Designing a minibinder against a bacterial COQ10 START domain protein

The binder covers a mixed surface: a stretch of strand where valines alternate with charged residues, loops bearing an aspartate and several nonpolar side chains, and the hydrophobic beginning of a helix. This surface belongs to our target, a bacterial coenzyme Q-binding protein COQ10 START domain-containing protein.

Target sequence: MPRIEKQVAVNAAPEQVFQVLQQFEAFNQFLPHVKSVQVVEQTAPTAVLDWVVVAPGVGVEVRWRSHQTVYPEEQRITFRPDGDSLVQLTGEWRVQPAEAGATLHAVIDYEAKVPPIFAAIAQKAVDDIIEGWLNGFKQRAEALHGEG

The binder has 94 residues and meets the target with its second and third helices.

Starting sequence: SEEEEEEEEEIEEEIRELMEEALEALKKLSPEEAREMLRNFLNKVGAIRKLAEIAMESDDEELRKKAKREYLEFMKTLLKEFLKRIEEKLKENQ

Co-folded model of the target and the binder:
Amino acid sequence: MPRIEKQVAVNAAPEQVFQVLQQFEAFNQFLPHVKSVQVVEQTAPTAVLDWVVVAPGVGVEVRWRSHQTVYPEEQRITFRPDGDSLVQLTGEWRVQPAEAGATLHAVIDYEAKVPPIFAAIAQKAVDDIIEGWLNGFKQRAEALHGEG
Amino acid sequence: SEEEEEEEEEIEEEIRELMEEALEALKKLSPEEAREMLRNFLNKVGAIRKLAEIAMESDDEELRKKAKREYLEFMKTLLKEFLKRIEEKLKENQ
Repeated sequence: MPRIEKQVAVNAAPEQVFQVLQQFEAFNQFLPHVKSVQVVEQTAPTAVLDWVVVAPGVGVEVRWRSHQTVYPEEQRITFRPDGDSLVQLTGEWRVQPAEAGATLHAVIDYEAKVPPIFAAIAQKAVDDIIEGWLNGFKQRAEALHGEG
Repeated sequence: SEEEEEEEEEIEEEIRELMEEALEALKKLSPEEAREMLRNFLNKVGAIRKLAEIAMESDDEELRKKAKREYLEFMKTLLKEFLKRIEEKLKENQ
């Protein structure tokens, strides 16, 4: 199972970054390609999310359900897929204190049940999406920090 | 070639036939079950369609040449799997 490991430095307090990671239904305001995220069920520490992501251009919608678990003491959110989608993401967001604010980490295992000829394209697409989302979380957290 | 075009037409016809069969089988489920299963199937179609679109616009000539055929073969696989899952659900409801 391919693994994506990425991180980004965030000029905001770790607690602010972690709060941004939990703004599920606002994700479409600052994460690229996200049309909507709907909280279907939420019973702390878990939440079930329905995602709608739109491919650029013609606007093909891709929909999936994920199960999130929030670990406040670790500043960590894990997620796993629900259902039988072709691309399934399992992993975590983790926030750690850093000298100038925080570091946001992503560790994501993905499975793409696609013909091997498309595997490299699928890997790049997932990698690019995760990179964009990390930058979206960063920008959102930094914007909220600067407002204070 | 003409042989490749004829083979692709045969796959497209098989896809159409599988789709008709799947739609008939969906009618035997409750509306809610049918909607959920169709939503899950269309999610898969969306993902593979995006990958095929990217492949058809790739700088890799070999990938471009094979992309349509691989897409069609995989659509056939998805439909067979979808039909099998509908049939399994119908048996569970007995």

All structures and binding effects here are model predictions, so experiments might show otherwise. Each trial mutates the working design, meaning the best binder so far.

Does changing Asn40 to Asp, Lys44 to Glu and Arg85 to Tyr make the binder bind better?

Result: No, predicted binding stays about the same. Binder positions 40 and 44 on helix 2, and 85 on helix 3, all lie near the target's loop residue Asp84. The salt bridges from Lys44 and Arg85 vanish, while the binder gains packing against target Pro115 and Phe118. Either those bridges contribute little or the packing compensates. We keep the starting design.

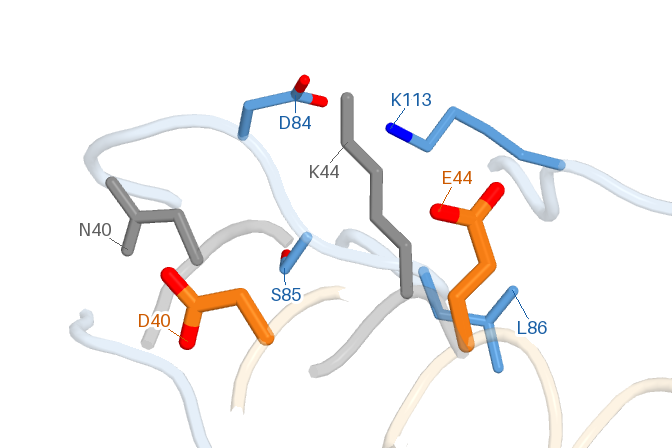
Lys44 to Glu and Asn40 to Asp near target Asp84 and Leu86, with old side chains gray, new ones orange and target residues blue. Throughout, dashed lines are the polar contacts of just the one model drawn; the text goes by what most predictions agree on, which may be fewer bonds.

What are Leu63 to Gly, Phe74 to Met and Arg85 to Ile likely to do to binding?

Result: They are predicted to diminish it. All three sit on helix 3. Leu63 lies against target Ile117 and Ile121, whereas glycine only grazes Ile117. Methionine keeps Phe74's contacts with target Val114 and Pro115 but misses Leu86 and Lys113, and isoleucine cannot form a salt bridge with target Asp84. Thinner packing is a plausible cause, though no single mutation can be blamed.

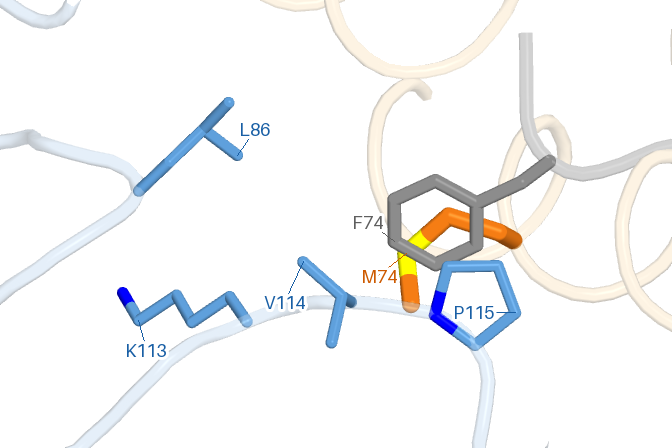
Phe74 to Met beside target Leu86, Lys113, Val114 and Pro115.

In your view, does Glu70 to Gln make the binder stick better?

Result: Yes, it improves predicted binding. On helix 3, Glu70 rests against target Ile117 and Phe118. Glutamine contacts target Pro116 and Ile117 and forms a hydrogen bond to the Ile117 backbone. A neutral amide probably suits this nonpolar spot because it can bond to the main chain without partly burying a charge. Gln70 enters the working design.

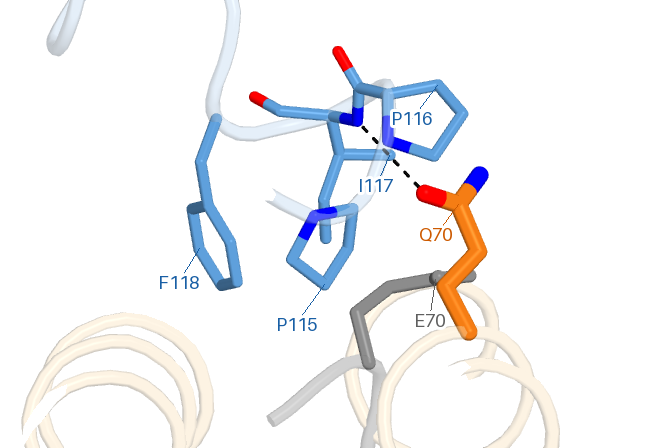
Glu70 to Gln beside target Pro116, Ile117 and Phe118.

Are Ala52 to Lys, Ala55 to Gln and Ala67 to Gly expected to increase affinity?

Result: No; a large decrease is expected. The binder's Ala55 and, more lightly, Ala52 touch target Phe118 from helix 2, while Ala67 on helix 3 brushes target Ile117. The variant cannot be placed reliably on the target, so its contacts are unknown. Long polar side chains may crowd this hydrophobic patch, and glycine may loosen the helix.

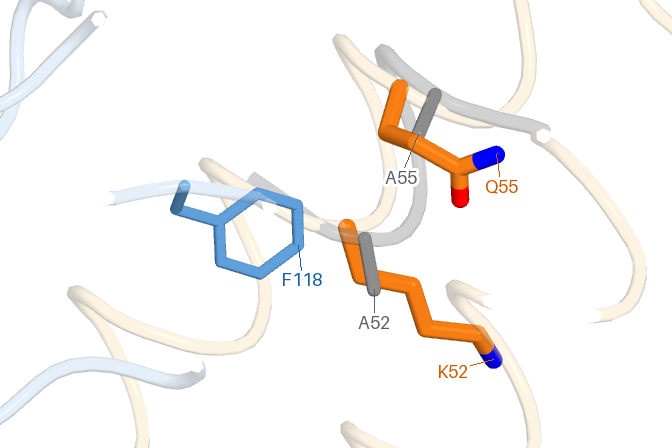
Ala55 to Gln and Ala52 to Lys beside target Phe118.

Should a variant with Asn43 to Gln, Lys44 to Gln and Phe74 to Leu be considered a downgrade from the working design?

Result: Yes, a large predicted downgrade. Beforehand, Asn43 on helix 2 just reaches the target strand, Lys44 pairs with target Asp84, and Phe74 covers the target loop from Lys113 to Pro115. No dependable bound arrangement emerges afterward. Since the first trial tolerates losing the Lys44 charge, the missing aromatic ring is a reasonable suspect, though it is not isolated here.

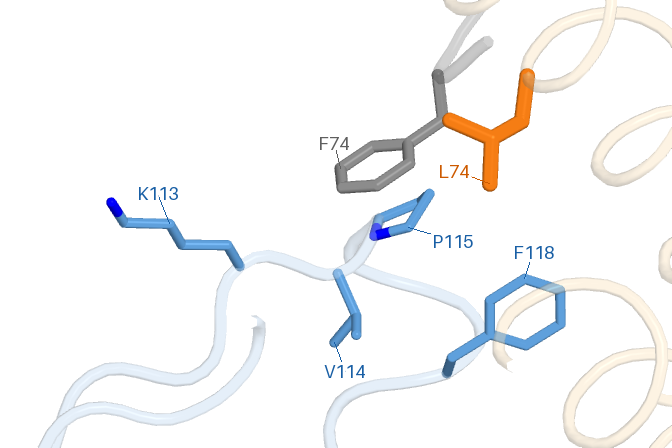
Phe74 to Leu beside target Lys113, Val114 and Pro115.

Do Ala47 to Lys, Ala67 to Gln and Gln70 to Asn push affinity up or down?

Result: Down, and sharply, in the prediction. Ala47 on helix 2 touches target Val60, while binder Ala67 and Gln70 face target Ile117. The variant's position on the target is uncertain, so we can only infer the trouble. Lysine brings charge toward a valine, glutamine adds bulk at 67, and asparagine may be too short for the backbone hydrogen bond that Gln70 makes.

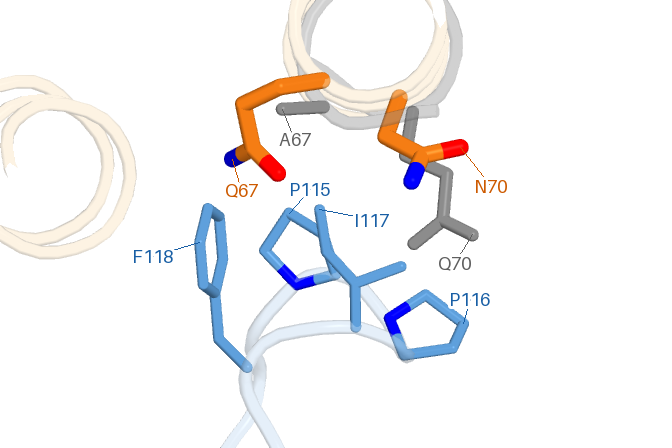
Gln70 to Asn and Ala67 to Gln, laid onto the earlier design's pose, near target Pro116, Ile117 and Phe118.

A quick question: does Lys44 to Tyr give better binding?

Result: No, computed binding stays about the same. Lysine forms a salt bridge with target Asp84 and leans on Ser85 and Leu86. Tyrosine lies against those same residues and hydrogen bonds to the backbone of target Lys113. This looks like an even trade, suggesting that positive charge is optional here. The working design keeps Lys44.

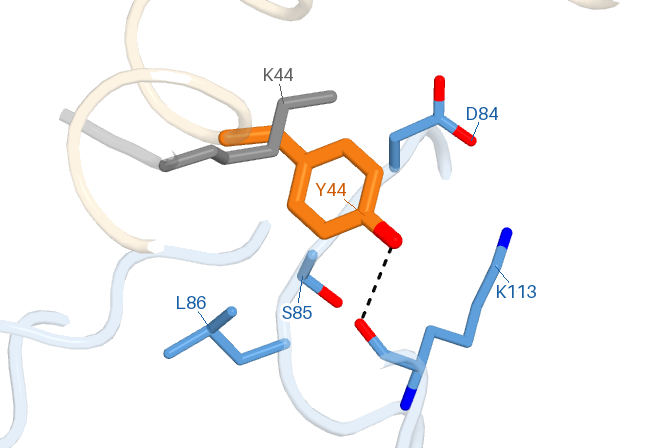
Lys44 to Tyr beside target Asp84, Ser85, Leu86 and Lys113.

What is the likely effect of Ala47 to Ser, Phe74 to Tyr and Arg85 to Glu?

Result: Predicted binding is greatly diminished. There is no trustworthy complex to inspect, but the old contacts offer clues. Hydroxyl groups arrive where Ala47 meets target Val60 and where Phe74 meets target Val114 and Pro115, and a negative charge replaces the arginine beside target Asp84. Burying polar groups and bringing like charges together could both be costly.

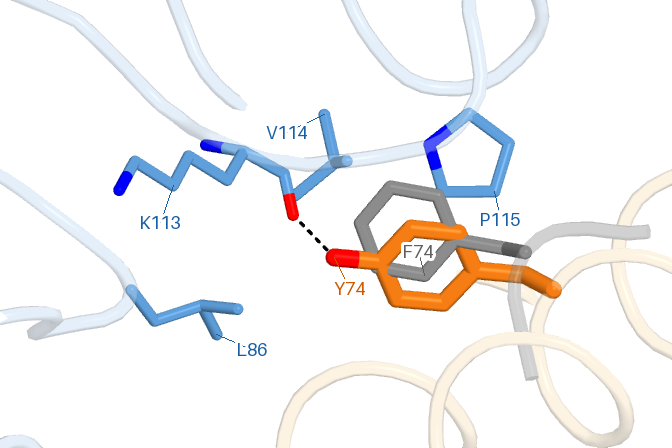
Phe74 to Tyr beside target Leu86, Lys113, Val114 and Pro115.

Would you say that Asn43 to Gln, Lys44 to Val and Ala47 to Ile make the binder stick better?

Result: No, they make modelled binding much worse. Along helix 2, Gln43 gains a hydrogen bond to the backbone of target Arg63, and Ile47 reaches beyond target Val60 to Val62 and Leu86. Val44 still touches target Leu86, but binder positions 40 and 44 lose their polar links to target Asp84. These contacts do not explain so large a drop. Valine's poor fit to helical geometry may contribute.

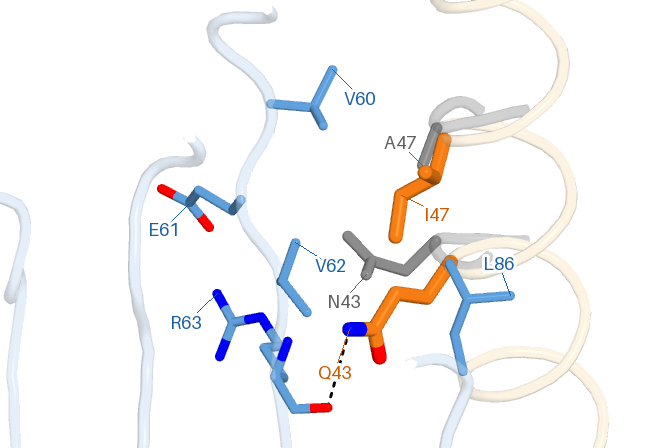
Ala47 to Ile and Asn43 to Gln near target Val60, Val62, Arg63 and Leu86.

Is Phe74 to Met, on its own, expected to increase affinity?

Result: No; a large decrease is expected. The ring spans target Lys113, Val114 and Pro115, while methionine retains only Pro115. New contacts from binder Lys44 and Leu51 do not make up the loss. This trial isolates position 74, and it suggests that hydrophobicity alone is insufficient: the loop seems to prefer a broad, rigid face to a flexible chain.

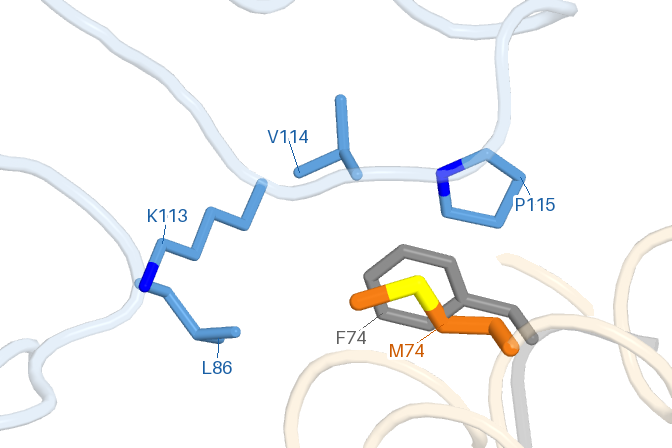
Phe74 to Met with target Leu86, Lys113, Val114 and Pro115.

Should we regard Ile48 to Leu, Leu51 to Ile and Phe74 to Asn as a downgrade?

Result: Yes, a severe one by prediction. From helix 2, Ile48 contacts target Leu86, Val114 and Pro115, and Leu51 contacts target Phe118. The variant has no convincing placement. A small polar residue at 74 probably hurts, given the previous trial, although altered branching at 48 and 51 may also spoil the fit. The working design still carries only Glu70 to Gln.

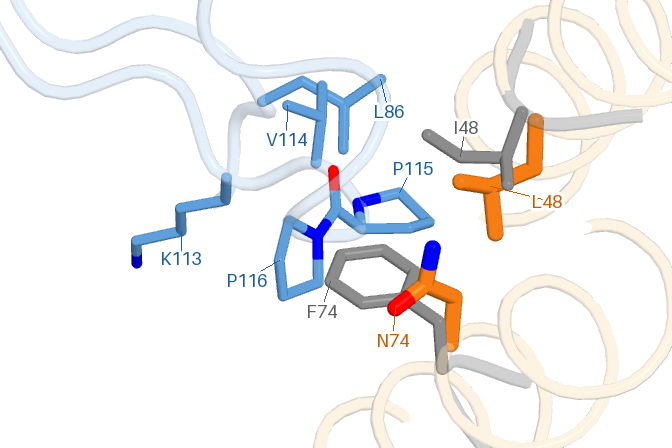
Ile48 to Leu and Phe74 to Asn, laid onto the earlier design's pose, near target Leu86, Val114 and Pro115.

Which way do Asn43 to His, Lys66 to Glu and Leu79 to Ala push affinity?

Result: Up, according to the prediction. Where Asn43 only skims the strand, histidine settles against target Val62 and Arg63 and hydrogen bonds to the Arg63 backbone. Nearby, binder Lys50 gains a bond to the backbone of target Gly59. On helix 3, position 66 touches target Ile117 before and after, and position 79 makes no lasting contact. Histidine is the most visible explanation, but the credit belongs to the group, and all three are carried forward.

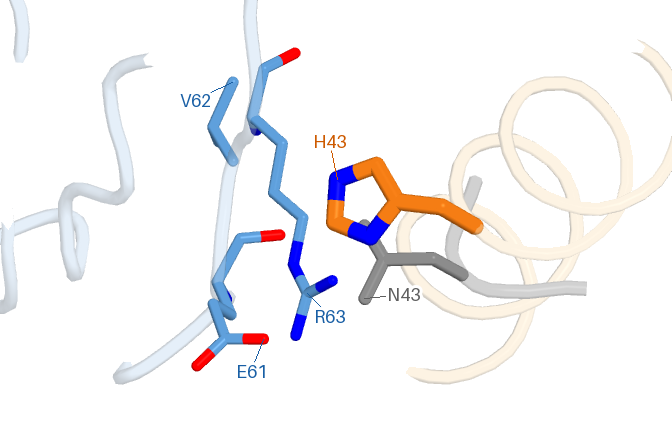
Asn43 to His beside target Glu61, Val62 and Arg63.

Do Glu36 to Asp, Lys44 to Arg and Lys50 to Leu make the binder bind better?

Result: No, it is predicted to bind worse. On helix 2, Asp36 loses a faint contact with target Arg65, and Arg44 exchanges the salt bridge to target Asp84 for a backbone hydrogen bond. Leu50 cannot keep lysine's bond to target Gly59, and moves from the target's Val60 to its Ala55 and Val62. The whole binder shifts as well, making the cause hard to assign. None of these is kept.

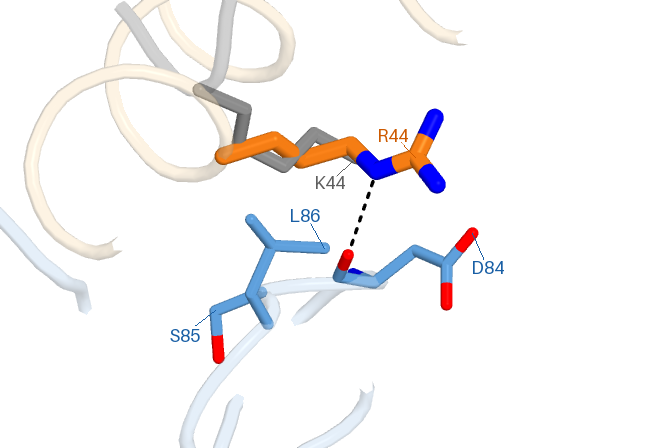
Lys44 to Arg beside target Asp84, Ser85 and Leu86.

What are His43 to Met, Ala55 to Val and Leu63 to Thr likely to do?

Result: Likely nothing, as computed binding hardly moves. Methionine lies against target Glu61 and Arg63 without histidine's backbone bond. Binder Val55 touches target Phe118 as alanine does, and Thr63 grazes target Ile117, where leucine by now has no stable contact. Small gains and losses may cancel, and the working design stands.

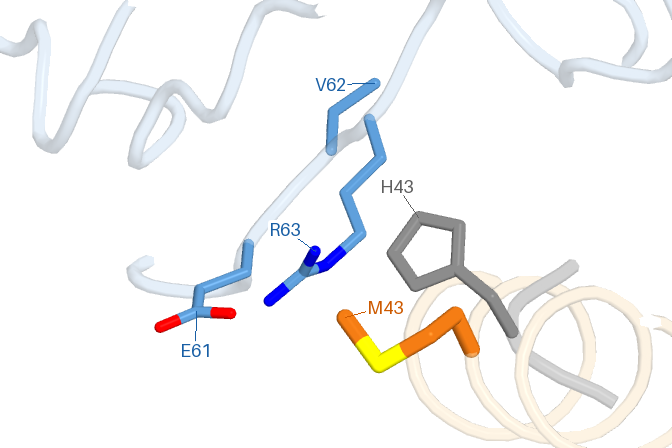
His43 to Met beside target Glu61, Val62 and Arg63.

What is your view on Arg39 to Asp, Ala47 to Ile and Tyr71 to Ala: does the binder stick better?

Result: Yes, predicted binding improves. On helix 2, Arg39 has no lasting target partner, whereas aspartate forms a salt bridge with target Arg63. Ile47 turns alanine's glancing contacts into packing against target Val60, Val62 and Leu86. On helix 3, Ala71 lightly meets target Pro115, where tyrosine has no persistent contact. Charge pairing and fuller packing plausibly help together. Ile47 also appears in the much poorer variant containing Val44, so it does not guarantee a gain. All three mutations join the working design.

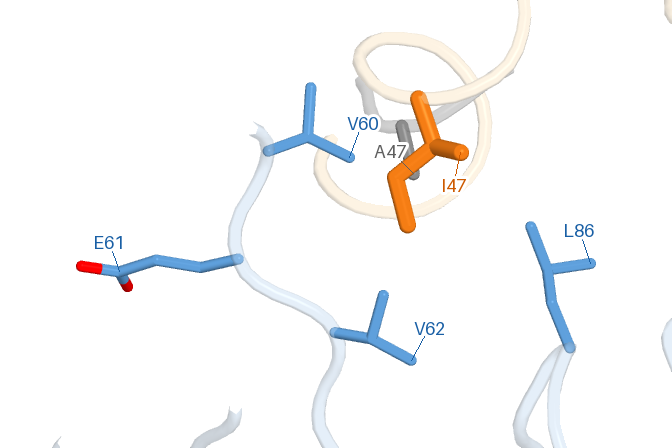
Ala47 to Ile beside target Val60, Val62 and Leu86.

Is Ile86 to Val expected to increase affinity?

Result: No; essentially no change is expected. This binder position on helix 3 makes no sustained contact with the target as either residue, so trimming a methyl group presumably leaves the interface alone. Isoleucine stays.

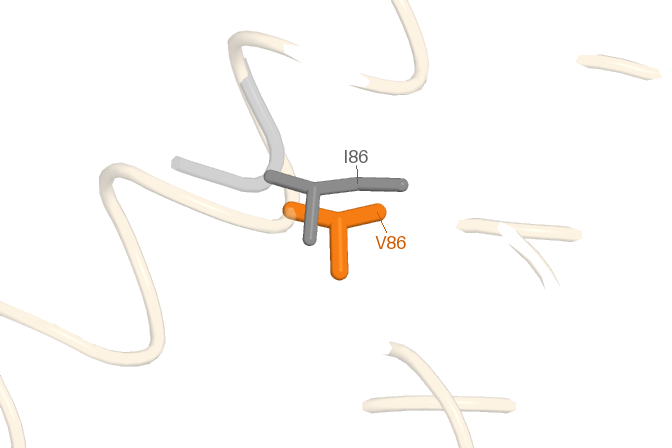
Ile86 to Val on the binder, with no target residue close enough to be drawn.

The best design overall combines Arg39 to Asp, Asn43 to His, Ala47 to Ile, Lys66 to Glu, Glu70 to Gln, Tyr71 to Ala and Leu79 to Ala. It is predicted to bind far better than the starting design, and its interface is modelled with confidence.

Final sequence: SEEEEEEEEEIEEEIRELMEEALEALKKLSPEEAREMLDNFLHKVGIIRKLAEIAMESDDEELRKEAKRQALEFMKTLAKEFLKRIEEKLKENQ

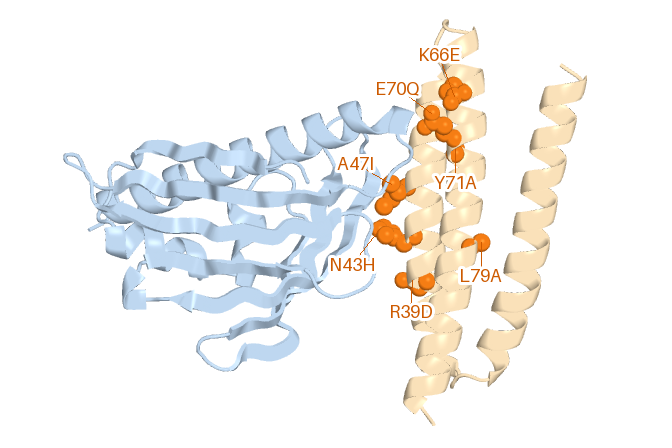
The whole final complex, with the target pale blue, the binder pale orange and side chains that differ from the start as orange spheres.

So what does this target want from a binder? The predictions favor nonpolar cover over the target's Val114 to Phe118, supplied by binder Ile48, Leu51 and Phe74. Phenylalanine at 74 and a neutral, backbone-bonding glutamine at 70 have the clearest support, since single mutations test both. Compact nonpolar residues appear to suit binder positions 52, 55 and 67, facing the target's Ile117 and Phe118.

Along the target strand, the predictions favor an acid at binder position 39 opposite target Arg63, histidine at 43 against the backbone, and isoleucine at 47 among target Val60, Val62 and Leu86. Each of these arrives with other mutations, so their separate worth is uncertain. Binder Asn40, Lys44 and Arg85 make polar links to target Asp84, but the salt bridges seem negotiable, and tyrosine serves about as well at 44.

Above all, the predictions argue against replacing Phe74, since every variant that does so fares worse. More tentatively, they disfavor glycine in helix 3, a shorter side chain at 70, valine at 44, and polar or charged replacements for the binder's alanines that face the target's hydrophobic patches.